User: Which surface of the target does this nanobody cover?

The target, acyl carrier protein from Xanthocytophaga: MSQILQQLREILKEHFLIQSSVVQPSKTFESDLGMSSLEFTELVVYLEDTYNIQLSDMDLSRVRNVRDLIWCVEQTVK

The starting nanobody: QVQLVETGGGLVQAGGSLRLSCAASGSTASTYDMGWFRQAPGKEREFVATIFSDNGNTYYADSVKGRFTISRDNGKNMVYLQMHSLKPEDTAIYYCAAVEIQISTDPDDFDYWGQGTQVTVSS

Modelled complex:
């Protein structure tokens, strides 16, 4: 099981008031979760702080759904 | 249900090229993330390459980056692994694998597997 998905759900619930049950790998941040680009940027900062990483603008440009972000974090922490 | 069949393995000299094919069947096969794994004798199955069904993004293990290319023909439900500049350490059984949505390179996260095709690279 992905620990990153679990952590992402906690951040989204606590700081963005998005219920964990709607946060599924296939859901897009904009259309499905209703997040603005500013909110997405804030989410990335929380994840970068949590994992002590930096996600490049190039990698983030490829992120549309929850799976894409988990993948980016997973590949960067390795 | 998804069924996967690999073809294209064989014996090739170092520096050579080979193209593996994976035929996917099943009513929903085109919506699955697809990847290639390999297992050398005495080693664990390792990630090689993947292609996401939703956006077409591709990712590669560092050991094959720049030498291998994964591609997909949705019209034929085929996934390919084009291998160039082959090395003896690429010798392995290559497996095609599928999952509805891929979140890691862990083989345990994939639901469907082919039988494997042997690739042998002679020095």
């Amino acid at each position: 099981m992905s620990q990153i998905l679990q952590q992402l759900r906690e951040i989204l619930k606590e700081h963005f008031l998005i219920q964990s049950s709607v946060v599924q790998p296939s859901k897009t941040f904009e259309s499905d979760l209703g997040m603005s680009s500013l909110e997405f940027t804030e989410l990335v900062v929380y994840l970068e702080d949590t994992y002590n990483i930096q996600l490049s603008d190039m990698d983030l440009s490829r992120v549309r759904n929850v799976r894409d972000l988990i993948w980016c974090v997973e590949q960067t922490v390795k | 249900q998804v069924q996967l069949v690999e073809t294209g393995g064989g014996l090739v000299q170092a520096g050579g090229s080979l193209r593996l094919s994976c035929a996917a069947s099943g009513s929903t096969a085109s919506t699955y993330d697809m990847g290639w794994f390999r297992q050398a004798p005495g080693k664990e199955r390792e990630f090689v390459a993947t292609i996401f069904s939703d956006n077409g993004n591709t990712y590669y293990a560092d050991s094959v980056k720049g030498r291998f290319t994964i591609s997909r023909d949705n019209g034929k439900n085929m996934v390919y692994l084009q291998m160039h500049s082959l090395k003896p350490e690429d010798t392995a059984i290559y497996y095609c694998a599928a999952v509805e949505i891929q979140i890691s390179t862990d083989p345990d996260d994939f639901d469907y597997w082919g039988q494997g095709t042997q690739v042998t690279v002679s020095s």

Expert: It covers the target's helical face around R67 and W71, extending to R62, N65 and K78 and to the loop bearing P25 and S26. Numbering is sequential along each chain, including the nanobody. All structures and binding outcomes here are computer predictions, not measurements. Each variant is built on and compared with the incumbent, the best design so far.

User: Binder F52 in CDR2 rests against target R67 and W71, and I103 in CDR3 against P25 and R67. Is F52->L with I103->T better, worse or the same for binding?

Expert: Worse, by prediction. No reliable pose emerges, so the new contacts are unknown. Both mutations shrink a hydrophobic side chain, which may loosen the fit.

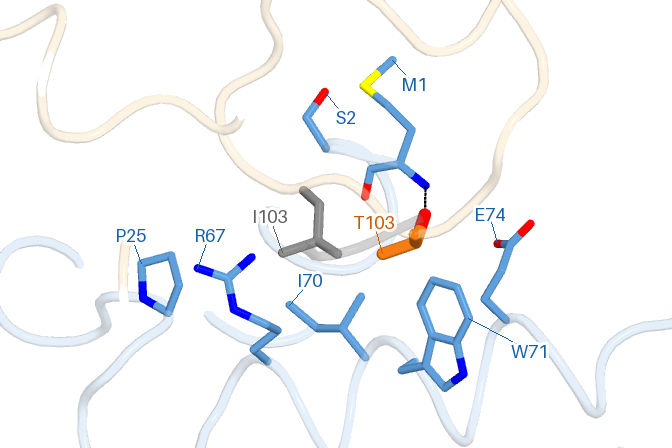
I103->T near target P25, R67 and I70, with the old side chain gray, the new one orange and target residues blue. Each close-up shows one of several predicted models, with close polar atoms joined by dashes; the text counts only contacts that most of the models share.

User: How do I103->T, T105->V and F110->Y look for binding? In CDR3, I103 touches target P25 and R67, T105 touches W71 and hydrogen-bonds to K78, and F110 has no steady partner.

Expert: Poor; predicted binding deteriorates, and the placement is uncertain. Valine lacks a hydroxyl to offer K78, though any of the three could be responsible.

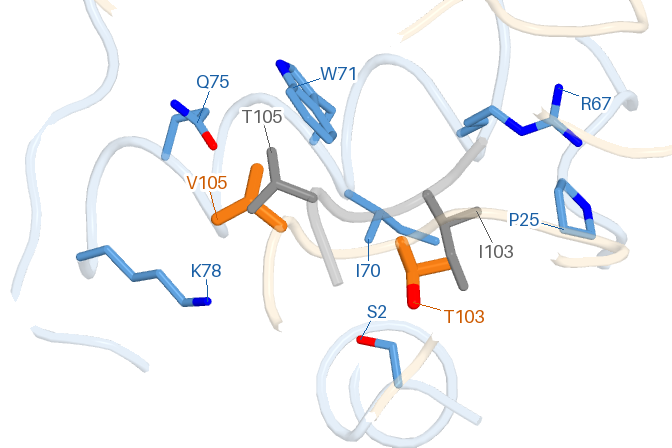
I103->T and T105->V near target P25, W71 and K78.

User: F52 lies on target R67 and W71, and CDR3's I101 on P25, S26 and R67. How should F52->R with I101->M rank?

Expert: Below the incumbent in predicted binding. The pose is unresolved, but arginine beside the target's R67 could plausibly be repelled.

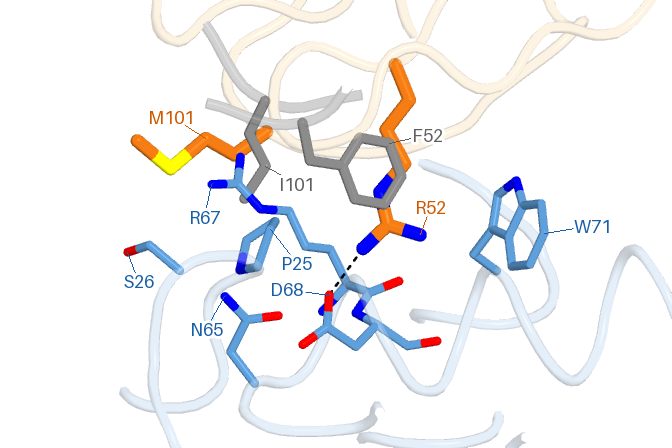
F52->R and I101->M near target P25, R67 and W71.

User: I101 contacts target P25, S26 and R67, while S104 grazes W71. Claim: I101->Y with S104->W binds about as well as the incumbent. True or false?

Expert: False; it is predicted to bind worse. Two larger side chains may crowd CDR3, but there is no trustworthy pose to check.

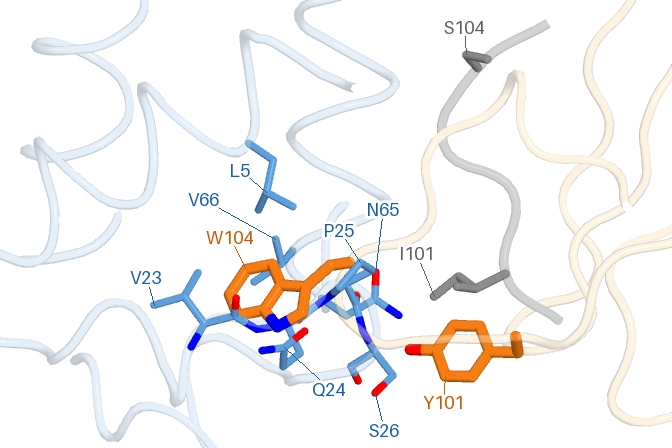
I101->Y and S104->W laid onto the earlier pose, near target Q24, P25 and S26.

User: Do F52->Y and I103->Y reduce the binder's hold? Both old residues touch target R67, with F52 also on W71 and I103 on P25.

Expert: Yes, the predicted hold is reduced. The binder finds no clear position, leaving the loss unexplained.

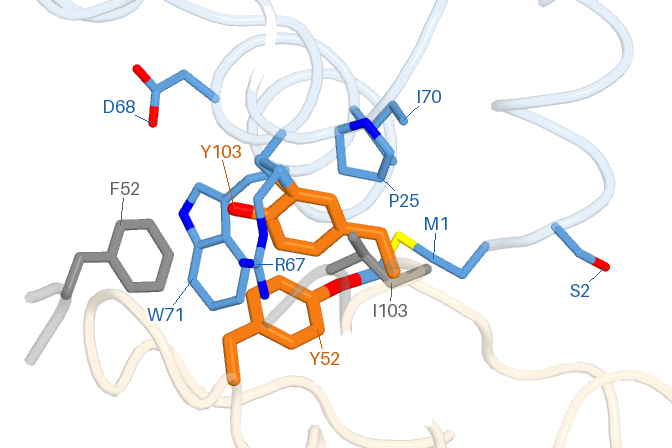
F52->Y and I103->Y near target P25, R67 and W71.

User: I101 sits against target P25, S26 and R67; T105 meets W71 and bonds to K78. Would I101->R with T105->I raise or lower binding?

Expert: Lower it, the predictions suggest. Contacts cannot be assigned, but the pair puts positive charge near R67 and again removes the hydroxyl at 105.

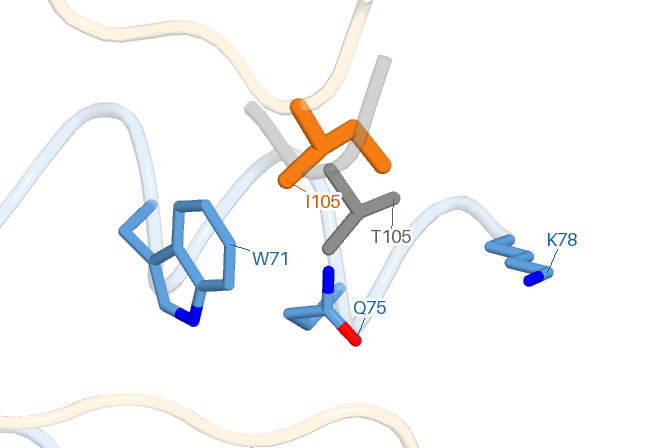
T105->I near target W71, Q75 and K78.

User: F52 and CDR3's Q102 both lean on target W71, and F52 also on R67. Is F52->D with Q102->F better, worse or the same?

Expert: Worse, as modelled, with no dependable pose. Aspartate could complement R67, but it gives up a ring against W71, and phenylalanine may be too bulky at 102.

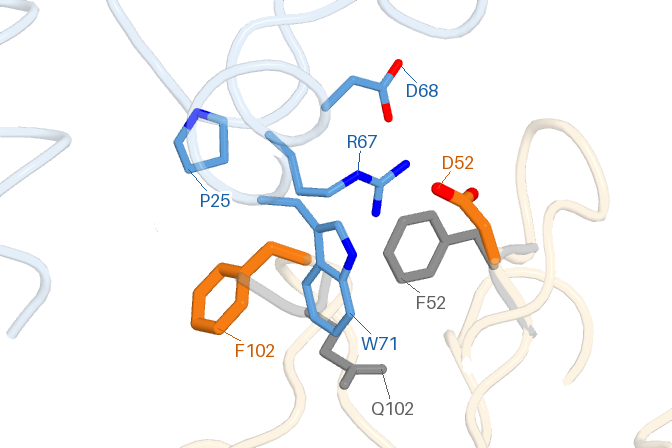
F52->D and Q102->F laid onto the earlier pose, near target R67, D68 and W71.

User: How does I101->Y with Q102->A look? I101 touches target P25, S26 and R67, and Q102 touches W71.

Expert: Very promising: predicted binding improves greatly, making this the incumbent. Y101 and A102 keep the same partners, so contacts alone don't explain the gain. Alanine may let CDR3 settle closer to W71, though neither mutation is tested alone. Tyrosine at 101 can evidently be accommodated, despite the earlier loss alongside S104->W.

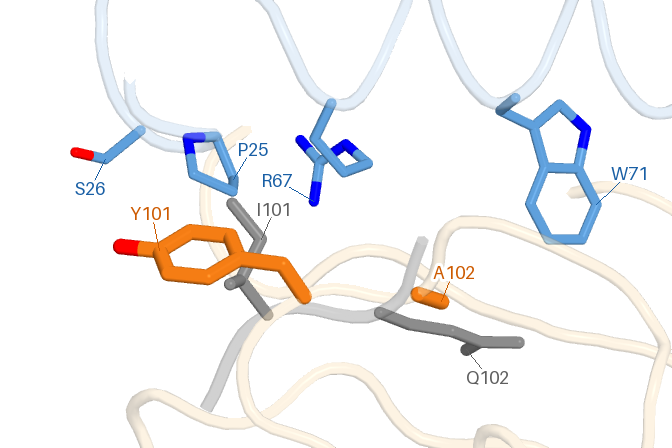
I101->Y and Q102->A near target P25, S26, R67 and W71.

User: Now I103 touches target S2 and I70, S104 touches E74, and T105 meets W71 and bonds to K78. How should I103->L, S104->G and T105->S rank together?

Expert: Above the incumbent in predicted binding, so all three carry forward. L103 rests on P25, and G104 only brushes W71 and E74. S105 stays against W71 and hydrogen-bonds to E74 through both side chain and backbone. Binder A102 gains a backbone bond to W71 and Y59 reaches Q75, although D109 approaches the like-charged E74. Smaller residues probably let the loop lie closer to the helix.

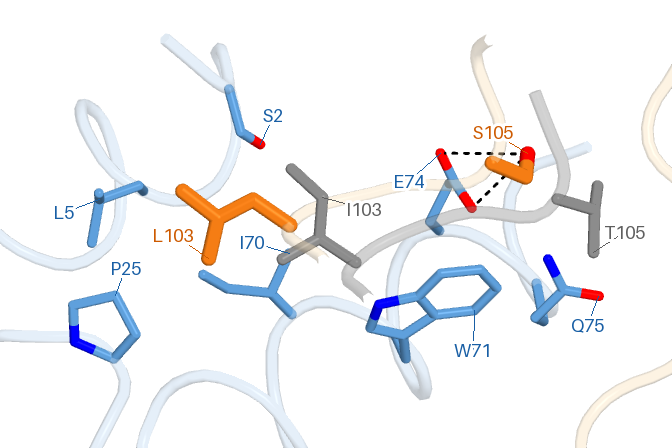
I103->L and T105->S near target P25, W71 and E74.

User: CDR2's Y59 contacts target R62, W71 and Q75, and Y101 contacts P25, S26 and R67. Claim: Y59->F with Y101->I leaves binding about equal. True or false?

Expert: False; it is predicted to bind better and becomes the incumbent. F59 lies against R62, W71 and C72, while the restored I101 touches only P25. Binder N57 gains a hydrogen bond to target D68, though D106 nears E74. Without its hydroxyl, the ring may suit the largely nonpolar patch at W71 and C72, but the pair shares the credit.

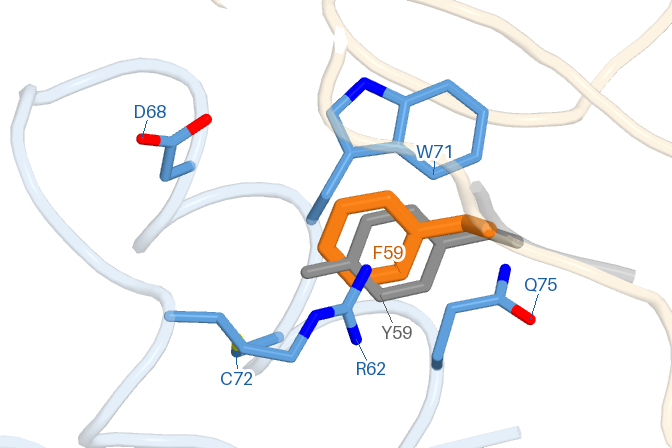
Y59->F near target R62, W71, C72 and Q75.

User: F59 covers target R62, W71 and C72, L103 touches P25, and G104 skims W71 and E74. Do F59->A, L103->W and G104->Q reduce the hold?

Expert: Yes, the predicted hold is greatly reduced. A59 keeps only W71, and binder T58 loses its backbone bond to R62. W103 reaches L5, P25, V66 and I70 and bonds to W71 through its backbone, while Q104 bonds to S2 and touches E74. These additions apparently cannot offset the losses in CDR2.

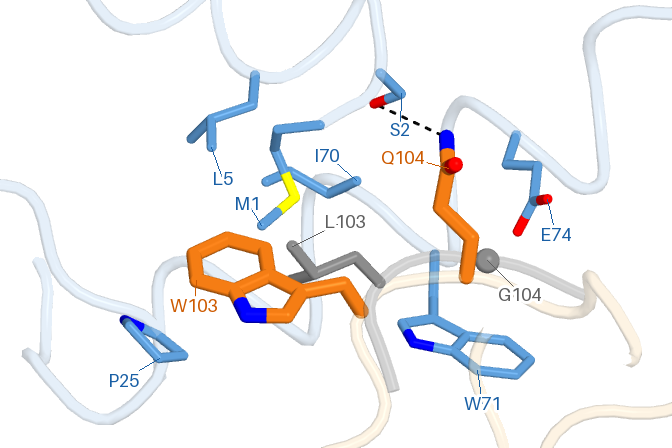
L103->W and G104->Q near target S2, L5, P25, I70 and E74.

User: F59 rests on target R62, W71 and C72; S105 touches W71 and bonds to E74, Q75 and K78. Would F59->Y with S105->P raise or lower binding?

Expert: Lower it sharply, by prediction. Y59 loses R62, and P105 touches W71, E74 and Q75 without hydrogen bonds. The binder's N57 and A102 lose their bonds to D68 and W71, though Y60 gains one to Q75. Proline has neither a hydroxyl nor a backbone NH, which probably contributes.

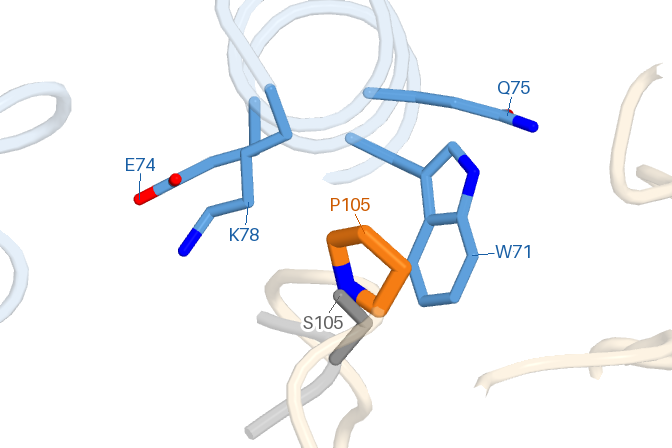
S105->P near target W71, E74, Q75 and K78.

User: In CDR2, T50 touches target W71 and N55 hydrogen-bonds to D68. Is T50->L with N55->Q better, worse or the same?

Expert: Far worse, as predicted. L50 still meets W71, but Q55 has no steady partner, and binder D54 loses its bond to N65. The longer side chains may disturb CDR2's polar contacts.

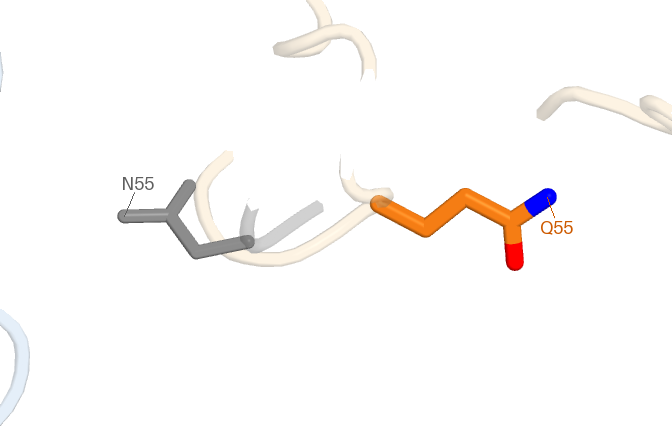
N55->Q with the old binder laid onto the new pose, and no target residue near enough to draw.

User: How do F52->L, F59->Y and G104->S look? F52 touches target R67 and W71, F59 touches R62, W71 and C72, and G104 grazes W71 and E74.

Expert: Very poor; predicted binding falls steeply. L52 and S104 keep their partners, while Y59 trades R62 and C72 for Q75. That shift, or losing the flat ring at 52, may weaken the fit around W71.

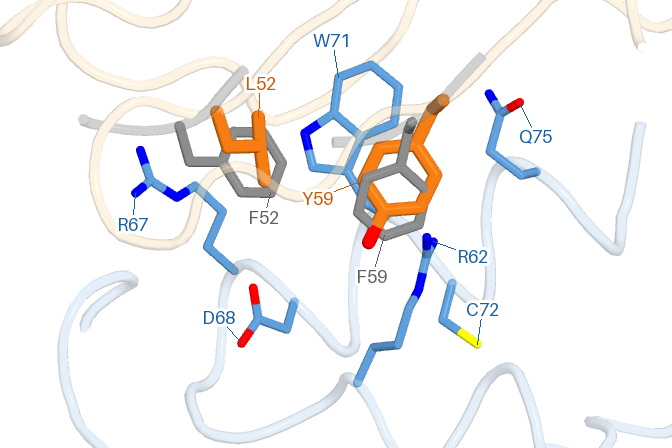
F52->L and F59->Y near target R62, R67, W71 and Q75.

User: With F52 on target R67 and W71, and F59 on R62, W71 and C72, how should F52->R with F59->Y rank?

Expert: Far below the incumbent in predicted binding. R52 forms a salt bridge with D68 but leaves W71 and sits beside the positive R67. Y59 again swaps R62 and C72 for Q75. Binder F47 loses W71, and D54 and N55 lose their bonds to N65 and D68. One salt bridge seems poor compensation.

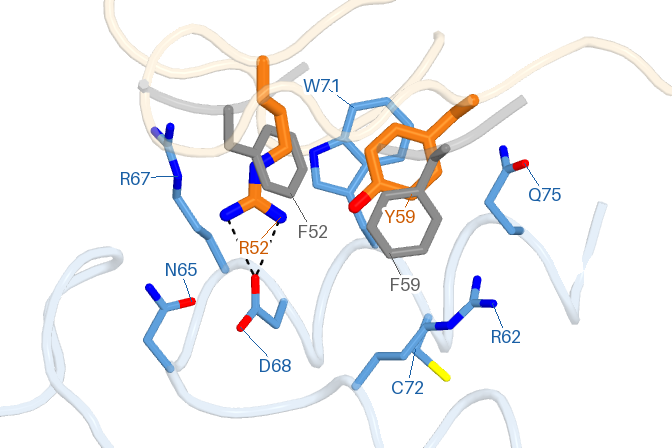
F52->R and F59->Y near target R67, D68, W71 and Q75.

User: CDR1's D33 forms a salt bridge with target R67, F59 contacts R62, W71 and C72, and S105 bonds to E74, Q75 and K78. Claim: D33->T, F59->M and S105->L together leave binding about equal. True or false?

Expert: False; predicted binding is far worse, and no credible pose remains. A charge, a ring and a hydroxyl disappear together, so their costs cannot be separated.

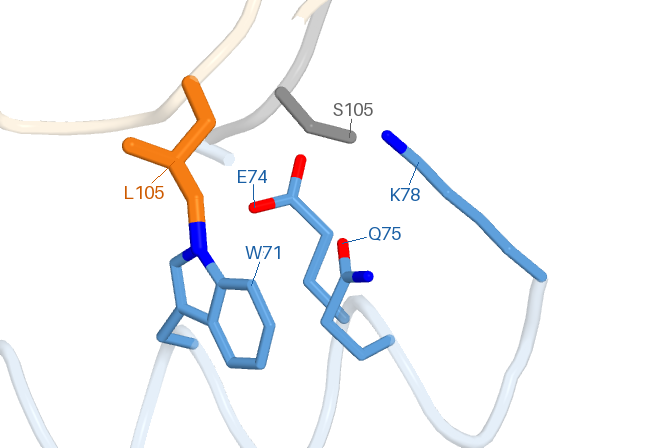
S105->L near target W71, E74, Q75 and K78.

User: N55 bonds to target D68, and G104 lightly touches W71 and E74. Does N55->R with G104->A reduce the hold?

Expert: No, the predicted hold is about the same, and the incumbent stays. R55 forms a salt bridge with D68 and bonds to R62's backbone, but lies against the positive R64, so gain and cost may cancel. A104 makes the same light contacts as glycine.

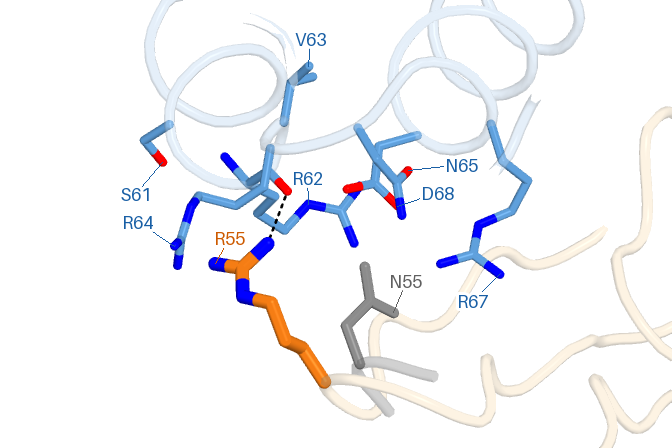
N55->R near target R62, R64 and D68.

User: CDR2's N57 bonds to target D68 and R62's backbone, and L103 touches P25. Would N57->Q with L103->A raise or lower binding?

Expert: Lower it greatly, according to the prediction. The binder shifts, with Q57 bonding to N65, R67 and D68 and A103 touching L5. D33 loses its salt bridge to R67, and T50 and F52 both leave W71. The new hydrogen bonds seem to come at the expense of the central contacts.

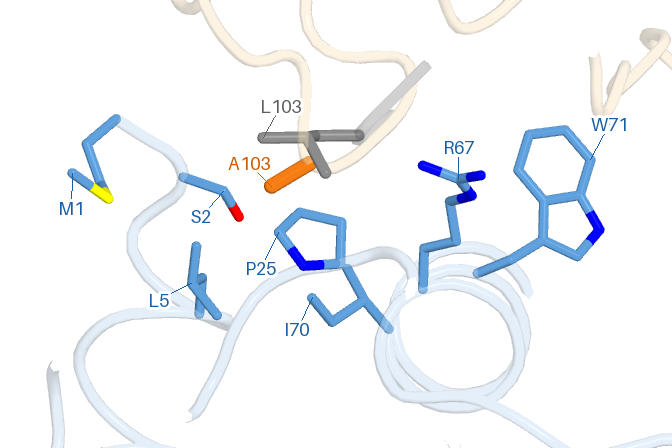
L103->A near target L5, P25 and I70.

User: Which design comes out best, and what does this target want?

Expert: The best carries Y59->F, Q102->A, I103->L, S104->G and T105->S. It is predicted to bind far better than the start, with a confidently modelled interface.

Its sequence: QVQLVETGGGLVQAGGSLRLSCAASGSTASTYDMGWFRQAPGKEREFVATIFSDNGNTFYADSVKGRFTISRDNGKNMVYLQMHSLKPEDTAIYYCAAVEIALGSDPDDFDYWGQGTQVTVSS

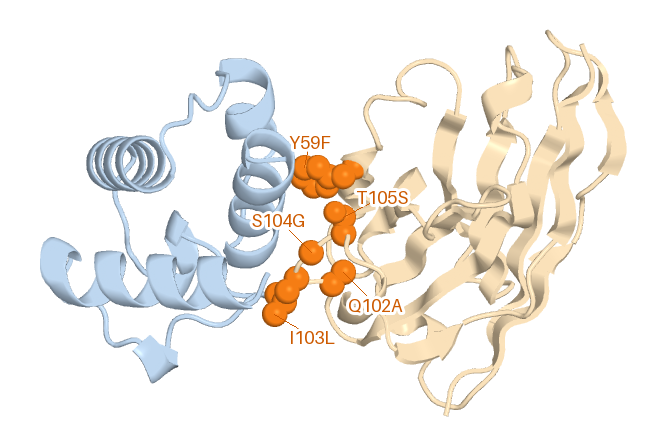
The final complex, target pale blue and binder pale orange, with side chains that differ from the start as orange spheres.

Expert: The predictions favor enclosing target W71 with phenylalanines at binder 47, 52 and 59, threonine at 50 and a small alanine at 102. They favor aspartates at 33 and 54 facing R67, and hydrogen bonding from 55 and 57 to D68, with asparagine in both places, although arginine at 55 appears tolerated. In CDR3, they favor medium hydrophobic residues at 101 and 103 against P25, glycine or alanine at 104, and serine at 105 for E74, Q75 and K78, with D106 also pairing with K78.

They disfavor replacing F52 or F59, adding positive charge beside R67, putting bulk at 104 and removing the hydroxyl at 105. Because every variant combines mutations, these preferences are inferences from groups of changes.